Scientist: The target is Arabidopsis thaliana EXORDIUM-like 6 (EXL6): REPPSQIPNGTLDLSLLWYGQFTPTQKERVHDFIESLNFDAKEGLDPKVSAWWKVVESYQERFEVKDIYRQKKSNRTVAPRIKVKVVRSYVDEKMKYGKELTMGNGEKLVETAIGNMSKVVPVVLLSAQVRAHGVGFCDGTCQHNALAKIKGQKEPRRYIMVSNPEVECPGECAWPFHTADKGPRGMTYQPASGEVGADALVIQLATGLADLATNPDLTKSLFKSETTPYNDDVKKNHESSSMYIVDPATKCTRVFGSGAFPGFTGRIRVDPITGGAFNSHGINHLKFLIPSIWDPKTKSCWTPM

The starting minibinder is: DKITVTVRVTDEGRTKTFKFTVDSPEEMREIMERIREIIEEMNPREVEITIHTSDPELAMMFAMIMAEMFRRMGFTEIYIHYKITNGKLTVEVEGERD

Predicted starting complex, target first:
């Protein structure tokens, strides 16, 4: 049991903290997306959100398959399932720490999301009214995976913080439902839910969950680069050999379908009823646009189509 | 730059191709109307519309208009795919129906 499990016991229990004001559609969309990660019934429509999540789950095979001895006796070729559950949902519409969130106040929100629960992963969702400082939003990331030191606990706790993409850098974090900051600025896709802030939030949450599930302790480098995956800005400013850790979903940022290239999603579908863009199906035949994730088996960004 | 539009309509495994060259934005409206007429006249089960342009905003607008046309005509499978070929932007909009 020397190789660390990146996921405890095949479950991922989430405690959601909604900081600020959110629409009913945003809340429903996030819950429906999370439930769709577990949904693999035969009568469900393909491609499924859960097929994407299976790529995330396959990262567990890596330390089983890569054992030094690779004995023929091992039958492990299938990764364990990771069941995702929301075990608490807490709403702070009054924004206890105001609209300008410091890193320290962000960690206090994480403590609130944890409460007395010893095994949850806190997810702090920030509304459009909130700006979070020191996290790197608008600088290549739209969700934040980190460790927080929690009062009264010896071990730091893993958490996800997700920005609301409609206001804080929408061209980066709400794309493709908003005109991109880079690349073409014309018309964009319609969100399948009817709300940019709901479907963009799902994209960023999906990225955060995938990156957490593939590297829950932030102790492993899955990919290293001397440059960022989206630009050479670091090369211009460095003499040093800085190494950048690129998580599997972050490695496939802005890829949603086959044939994607900078500024363009790749192949997507249009819902004949709503006109919304999607690439996958979840529970109740709901349609989602989810980001890609690096598939180590094919050494490419896995896309639903 | 020249804008080219290719329309492929397919029914029962047989494909017919229509090609248009557009020299100005004013001609684009006429081409979109002609495309609608082709689909109405031939009543195909599958349609693929391809536009080659150096203007990405025009390509995106064209794709959205064609996708909306497919929705109104009862197409149930609608796809949009942007590509770069030989340094030029290509957008494919596909529709299928029973």
């Amino acid at each position: 049991r020397e190789p660390p499990s990146q996921i405890p016991n095949g479950t991922l229990d989430l405690s959601l903290l909604w900081y600020g004001q959110f629409t009913p559609t945003q809340k429903e969309r996030v819950h429906d997306f999370i439930e769709s990660l577990n949904f693999d019934a035969k009568e469900g429509l393909d491609p499924k959100v859960s097929a994407w999540w299976k790529v995330v789950e396959s990262y567990q095979e890596r330390f089983e398959v890569k054992d030094i001895y690779r004995q023929k006796k091992s039958n492990r070729t299938v990764a364990p399932r990771i069941k995702v559950k929301v075990v608490r949902s807490y709403v702070d519409e009054k924004m206890k720490y105001g609209k300008e969130l410091t890193m320290g106040n962000g960690e206090k929100l994480v403590e609130t999301a944890i409460g007395n629960m010893s095994k949850v992963v806190p997810v702090v969702l920030l509304s459009a009214q909130v700006r979070a400082h020191g996290v790197g939003f608008c600088d290549g990331t739209c969700q934040h995976n980190a460790l927080a030191k929690i009062k009264g606990q010896k071990e730091p706790r893993r958490y996800i913080m997700v920005s609301n993409p409609e206001v804080e850098c929408p061209g980066e974090c709400a794309w493709p439902f908003h005109t991109a900051d880079k690349g073409p600025r014309g018309m964009t896709y319609q969100p399948a839910s009817g709300e940019v802030g709901a479907d963009a939030l799902v994209i960023q949450l999906a990225t955060g969950l995938a990156d957490l599930a593939t590297n829950p302790d932030l102790t492993k480098s899955l990919f290293k680069s001397e440059t960022t995956p989206y630009n050479d800005d670091v090369k211009k400013n460095h003499e040093s050999s800085s190494m950048y850790i690129v998580d599997p979903a972050t490695k496939c940022t802005r890829v949603f379908g086959s044939g994607a290239f900078p500024g363009f999603t790749g192949r997507i579908r249009v819902d004949p009823i709503t006109g919304g863009a999607f690439n996958s199906h979840g529970i109740n035949h709901l349609k989602f646009l989810i980001p890609s994730i690096w598939d180590p088996k094919t050494k490419s960004c896995w896309t639903p189509m | 730059d020249k804008i080219t539009v290719t329309v492929r309509v397919t029914d029962e495994g047989r494909t017919k191709t229509f090609k248009f060259t557009v020299d100005s934005p004013e001609e684009m409206r006429e081409i979109m109307e002609r495309i609608r007429e082709i689909i109405e006249e031939m009543n195909p089960r599958e349609v693929e519309i391809t536009i080659h342009t150096s203007d990405p905003e025009l390509a995106m607008m064209f794709a959205m208009i064609m996708a909306e046309m497919f929705r109104r005509m009862g197409f149930t499978e609608i796809y949009i795919h942007y590509k770069i070929t030989n340094g030029k932007l290509t957008v494919e909009v596909e529709g299928e129906r029973d």

Colleague: All structures and binding outcomes here are computed, not measured.

Scientist: Is the binder's P56Y/E57H variant an upgrade or a downgrade?

Colleague: A predicted downgrade, so the starting design remains our reference. In the binder's second helix, Pro56 rests on target Pro184 and Glu57 on target Arg185. Tyr56 meets target Phe264 instead, while His57 only grazes the arginine. Loosening the hold on that loop may be the cost.

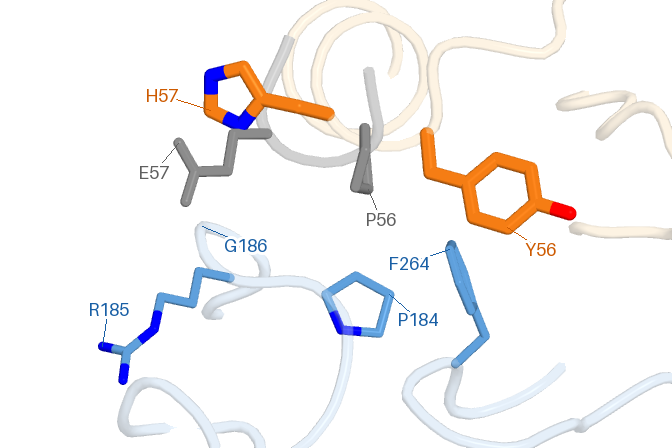
P56Y/E57H near target Pro184, Arg185 and Phe264, with old side chains gray, new ones orange and target residues blue. Dashes in these pictures mark polar contacts in a single prediction; the text counts only contacts that most of the models share.

Scientist: Does M60F/M61K, in the same helix, damage binding?

Colleague: It doesn't; predicted binding improves, and this becomes the reference. Both methionines touch target Met187. Lys61 makes no lasting contact, but Phe60 spreads across target Gly186, Met187, Thr188 and Tyr189. A broad ring plausibly suits that loop, though this round doesn't separate the replacements.

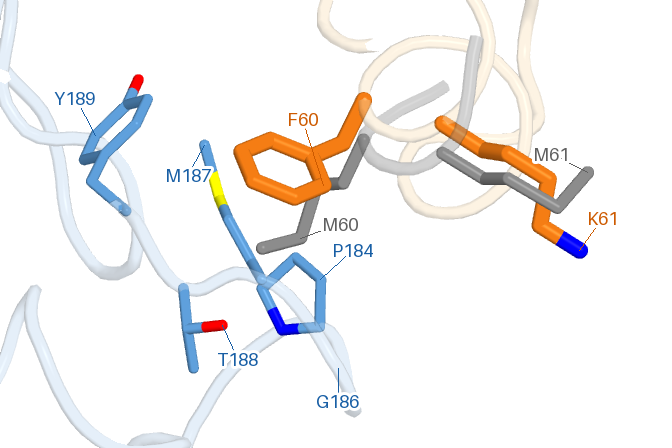
M60F/M61K beside target Met187, Thr188 and Tyr189.

Scientist: Would F75M/I78W/H81Q hurt the binder's grip?

Colleague: Yes, the prediction is far worse, so the reference stays. Beforehand, binder loop residue Phe75 brushes target Pro272. In the binder's fourth strand, Ile78 pairs backbones with target Val270 and lies against it and Pro272, while His81 hydrogen-bonds to target Ser258's backbone. The variant can't be placed reliably. Bulky tryptophan might disrupt the strand pairing, but any of the three could be responsible.

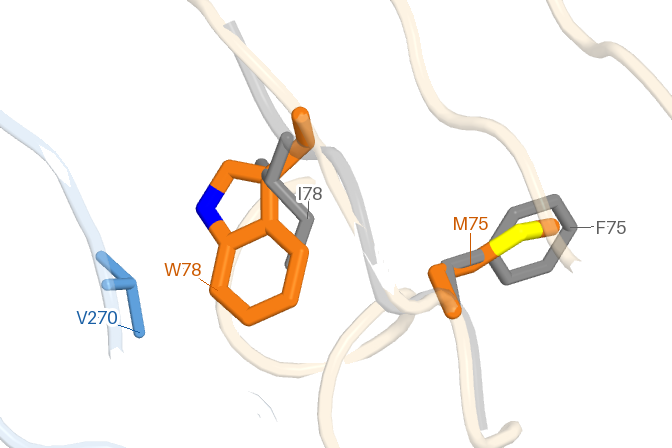
I78W and F75M near target Val270, with the old binder overlaid on the new pose.

Scientist: After I84Y/L89Y, how well does it bind?

Colleague: About as well as before, by prediction, so neither is kept. Binder position 84, in the fourth strand, touches target Phe261 either way. Position 89, in the fifth, adds Phe261 to its contact with target Phe264. Larger rings bring no evident advantage here.

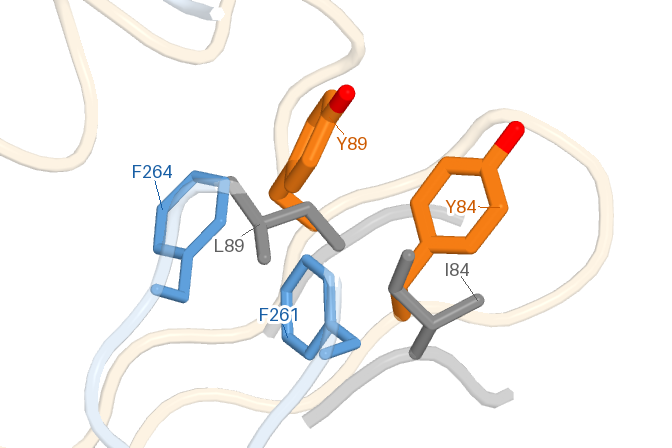
I84Y/L89Y beside target Phe261 and Phe264.

Scientist: Is F60M/E77W/Y79E a step up or down?

Colleague: Neither; it's a predicted sideways move, and the reference stands. Binder Met60 keeps target Met187 and reaches Pro184 and Phe264, but loses the ring's other contacts. On the fourth strand, Trp77 trades a salt bridge with target Arg269 for packing against it. Binder Glu79 bridges to target Arg267 as binder Glu94 lets go. Gains and losses may cancel.

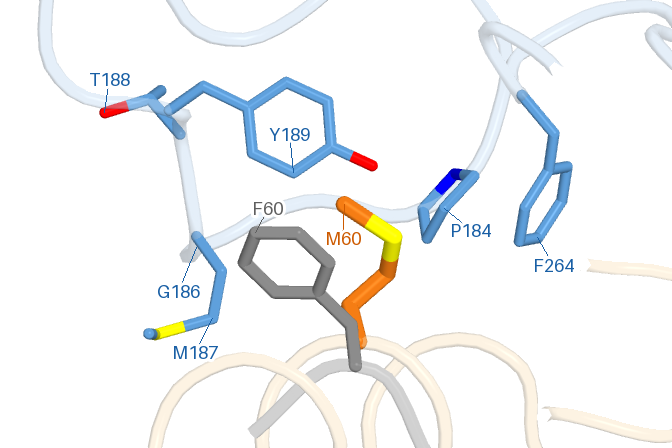
F60M among target Pro184, Met187, Tyr189 and Phe264.

Scientist: Does I65E/E77W/Y79E harm binding?

Colleague: It doesn't; modelled binding improves slightly, making this the reference. Binder Trp77 and Glu79 engage the target arginines as in the previous round, now with Phe60 retained, and binder His81 shifts its hydrogen bond from target Ser258 to Arg267. Helix position 65 has no stable target contact before or after.

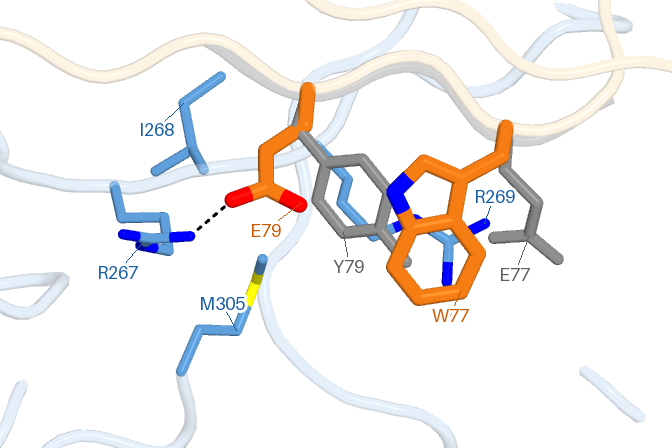
E77W/Y79E beside target Arg267, Arg269 and Met305.

Scientist: Would F60M alone loosen the grip?

Colleague: Yes, it's expected to weaken binding, so Phe60 stays. Methionine touches target Met187 and Phe264 but gives up Gly186, Thr188 and Tyr189. This isolates the ring's value, probably its coverage of that loop, although the same replacement shows no net cost alongside E77W/Y79E earlier.

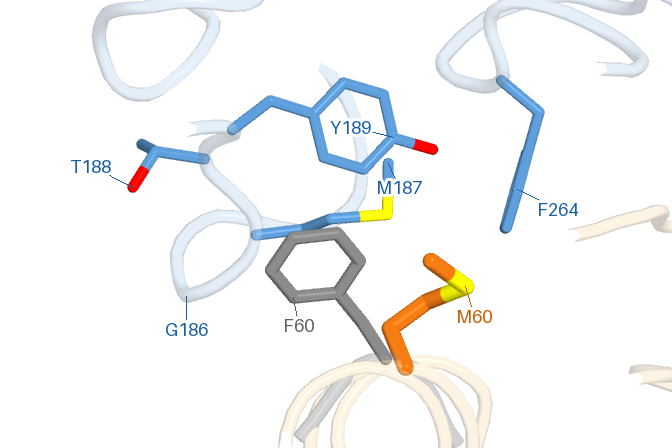
F60M near target Gly186 through Tyr189, and Phe264.

Scientist: How does it bind after reverting with W77E/E79Y?

Colleague: Predicted binding is much as before, so the reference keeps Trp77 and Glu79. Binder Glu77 regains its salt bridge with target Arg269, and binder Glu94 takes back target Arg267. The arrangements seem interchangeable. That hints at I65E behind the earlier slight gain, though no direct contact explains it.

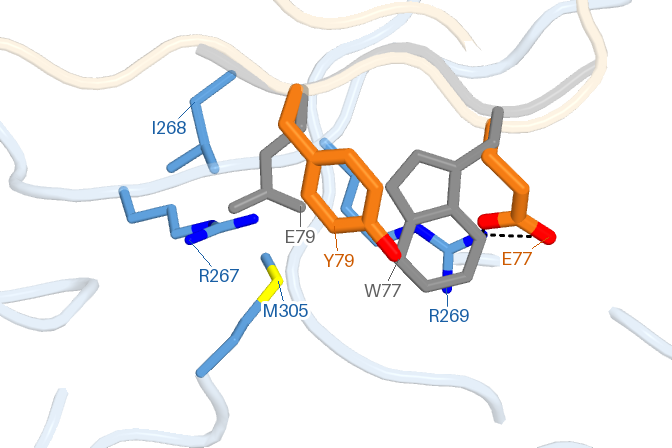
W77E/E79Y beside target Arg267, Arg269 and Met305.

Scientist: Is E68A an upgrade or a downgrade?

Colleague: Neither, in the prediction, and it isn't carried forward. Neither glutamate nor alanine at this binder helix position holds a target contact, which may explain the indifference.

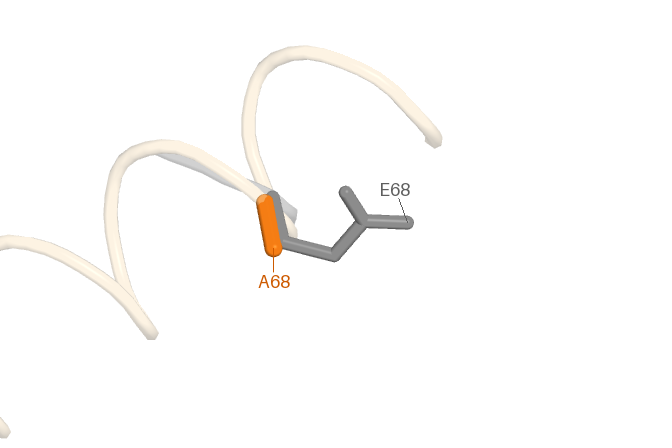
E68A, with no target residue near enough to draw.

Scientist: Does Y82I, in the fourth strand, damage binding?

Colleague: It doesn't; computed binding improves, giving a new reference. Binder Tyr82 touches target Met187, Phe261 and Phe264 and hydrogen-bonds to Tyr189. Isoleucine keeps just the phenylalanines, while binder His81 regains target Ser258's backbone. A compact, branched hydrophobe may seat the strand better, outweighing the lost hydrogen bond.

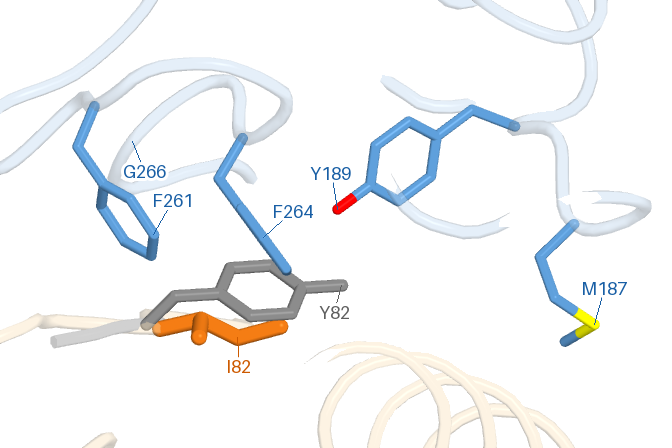
Y82I among target Met187, Tyr189, Phe261 and Phe264.

Scientist: Would I80L/I82Y hurt its hold?

Colleague: Yes, predicted binding weakens slightly, so both are dropped. Binder Leu80 preserves the backbone pairing with target Ile268 and adds packing against it. Binder Tyr82 recovers target Met187, but the bond to target Ser258 disappears. Undoing the previous round could account for the decline, leaving leucine's own effect unclear.

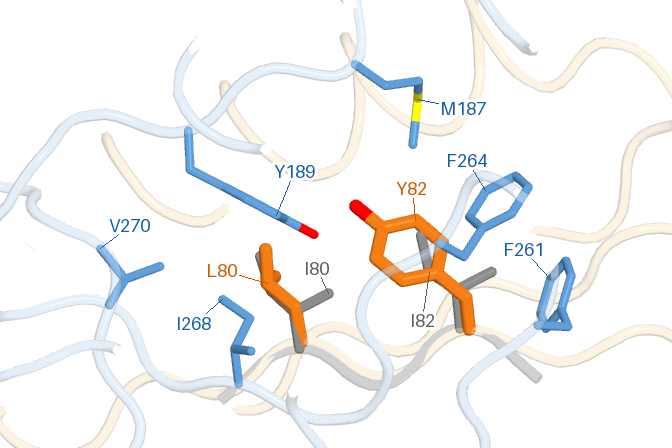
I80L/I82Y near target Met187, Phe261, Phe264, Ile268 and Val270.

Scientist: After K61W/E79F, how well does it bind?

Colleague: Less well, the prediction says, and the reference holds. Binder Trp61 reaches target Met187, which lysine doesn't. Binder Phe79 keeps its packing but loses the salt bridge to target Arg267, which binder Glu94 picks up. Since tyrosine is tolerated at 79, lost charge alone is a poor explanation; the contacts don't settle this.

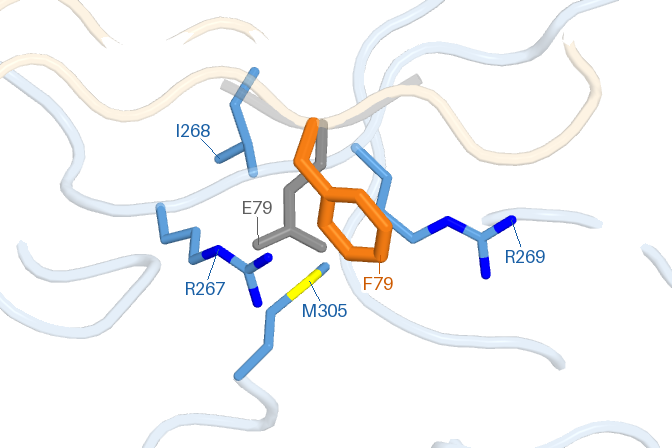
E79F beside target Arg267, Arg269 and Met305.

Scientist: Is F60S/I82M/V93I a step up or down?

Colleague: A slight predicted step down, so none is kept. Binder Ser60 retains target Met187 but loses Thr188 and Tyr189. Binder Met82 adds target Met187 and Gly266, perhaps partly compensating for the missing ring. Position 93, in the fifth strand, has no persistent target contact either way.

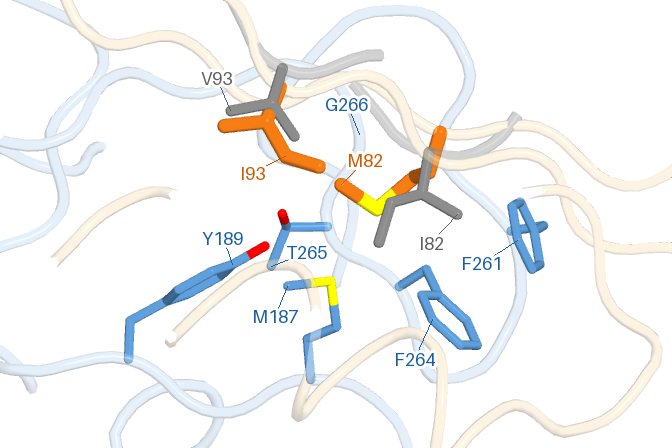
I82M and V93I, with target Met187, Phe261, Phe264 and Gly266.

Scientist: Does R72E/I82Y damage binding?

Colleague: It does; predicted binding suffers, and the reference is unchanged. Binder Tyr82 hydrogen-bonds to target Tyr189, while the bond to target Ser258 is again lost. Neither residue at binder helix position 72 holds onto the target, so any effect of that charge reversal is presumably indirect.

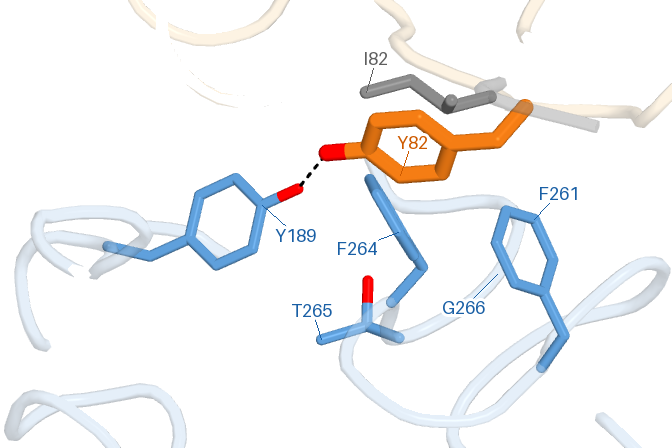
I82Y among target Tyr189, Phe261, Phe264 and Gly266.

Scientist: Which design comes out best?

Colleague: The one carrying M60F/M61K/I65E/E77W/Y79E/Y82I, with a confidently modelled interface and far better predicted binding than the start: DKITVTVRVTDEGRTKTFKFTVDSPEEMREIMERIREIIEEMNPREVEITIHTSDPELAFKFAMEMAEMFRRMGFTWIEIHIKITNGKLTVEVEGERD

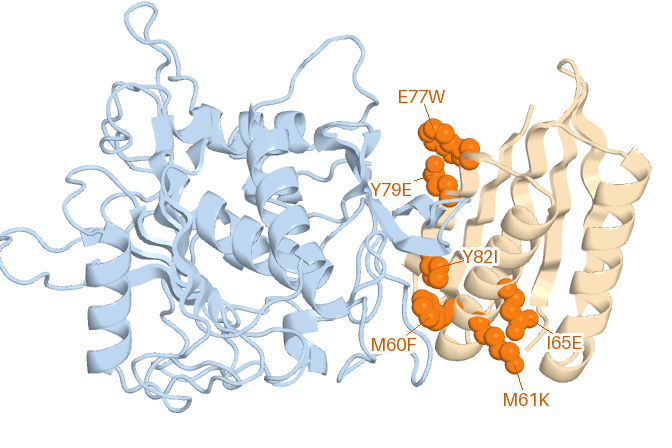
The final complex, with the target pale blue, the binder pale orange and side chains changed from the start as orange spheres.

Scientist: So what does this target want from a binder?

Colleague: The predictions favor a strand whose Ile78 and Ile80 pair backbones with target Val270 and Ile268, with His81 hydrogen-bonding alongside. They prefer compact isoleucine to tyrosine at binder position 82, against target Phe261 and Phe264, and phenylalanine at 60, across target Met187 to Tyr189. Binder Arg71, never varied, bonds to the backbone of target Pro272 and Ile273. Facing target Arg267 and Arg269, binder positions 77 and 79 accept an acid and an aromatic in either order tried.

They argue against shrinking binder Phe60 or restoring Tyr82 for its extra contacts. They also disfavor P56Y/E57H, K61W/E79F and especially F75M/I78W/H81Q, although no single replacement in those sets can be blamed.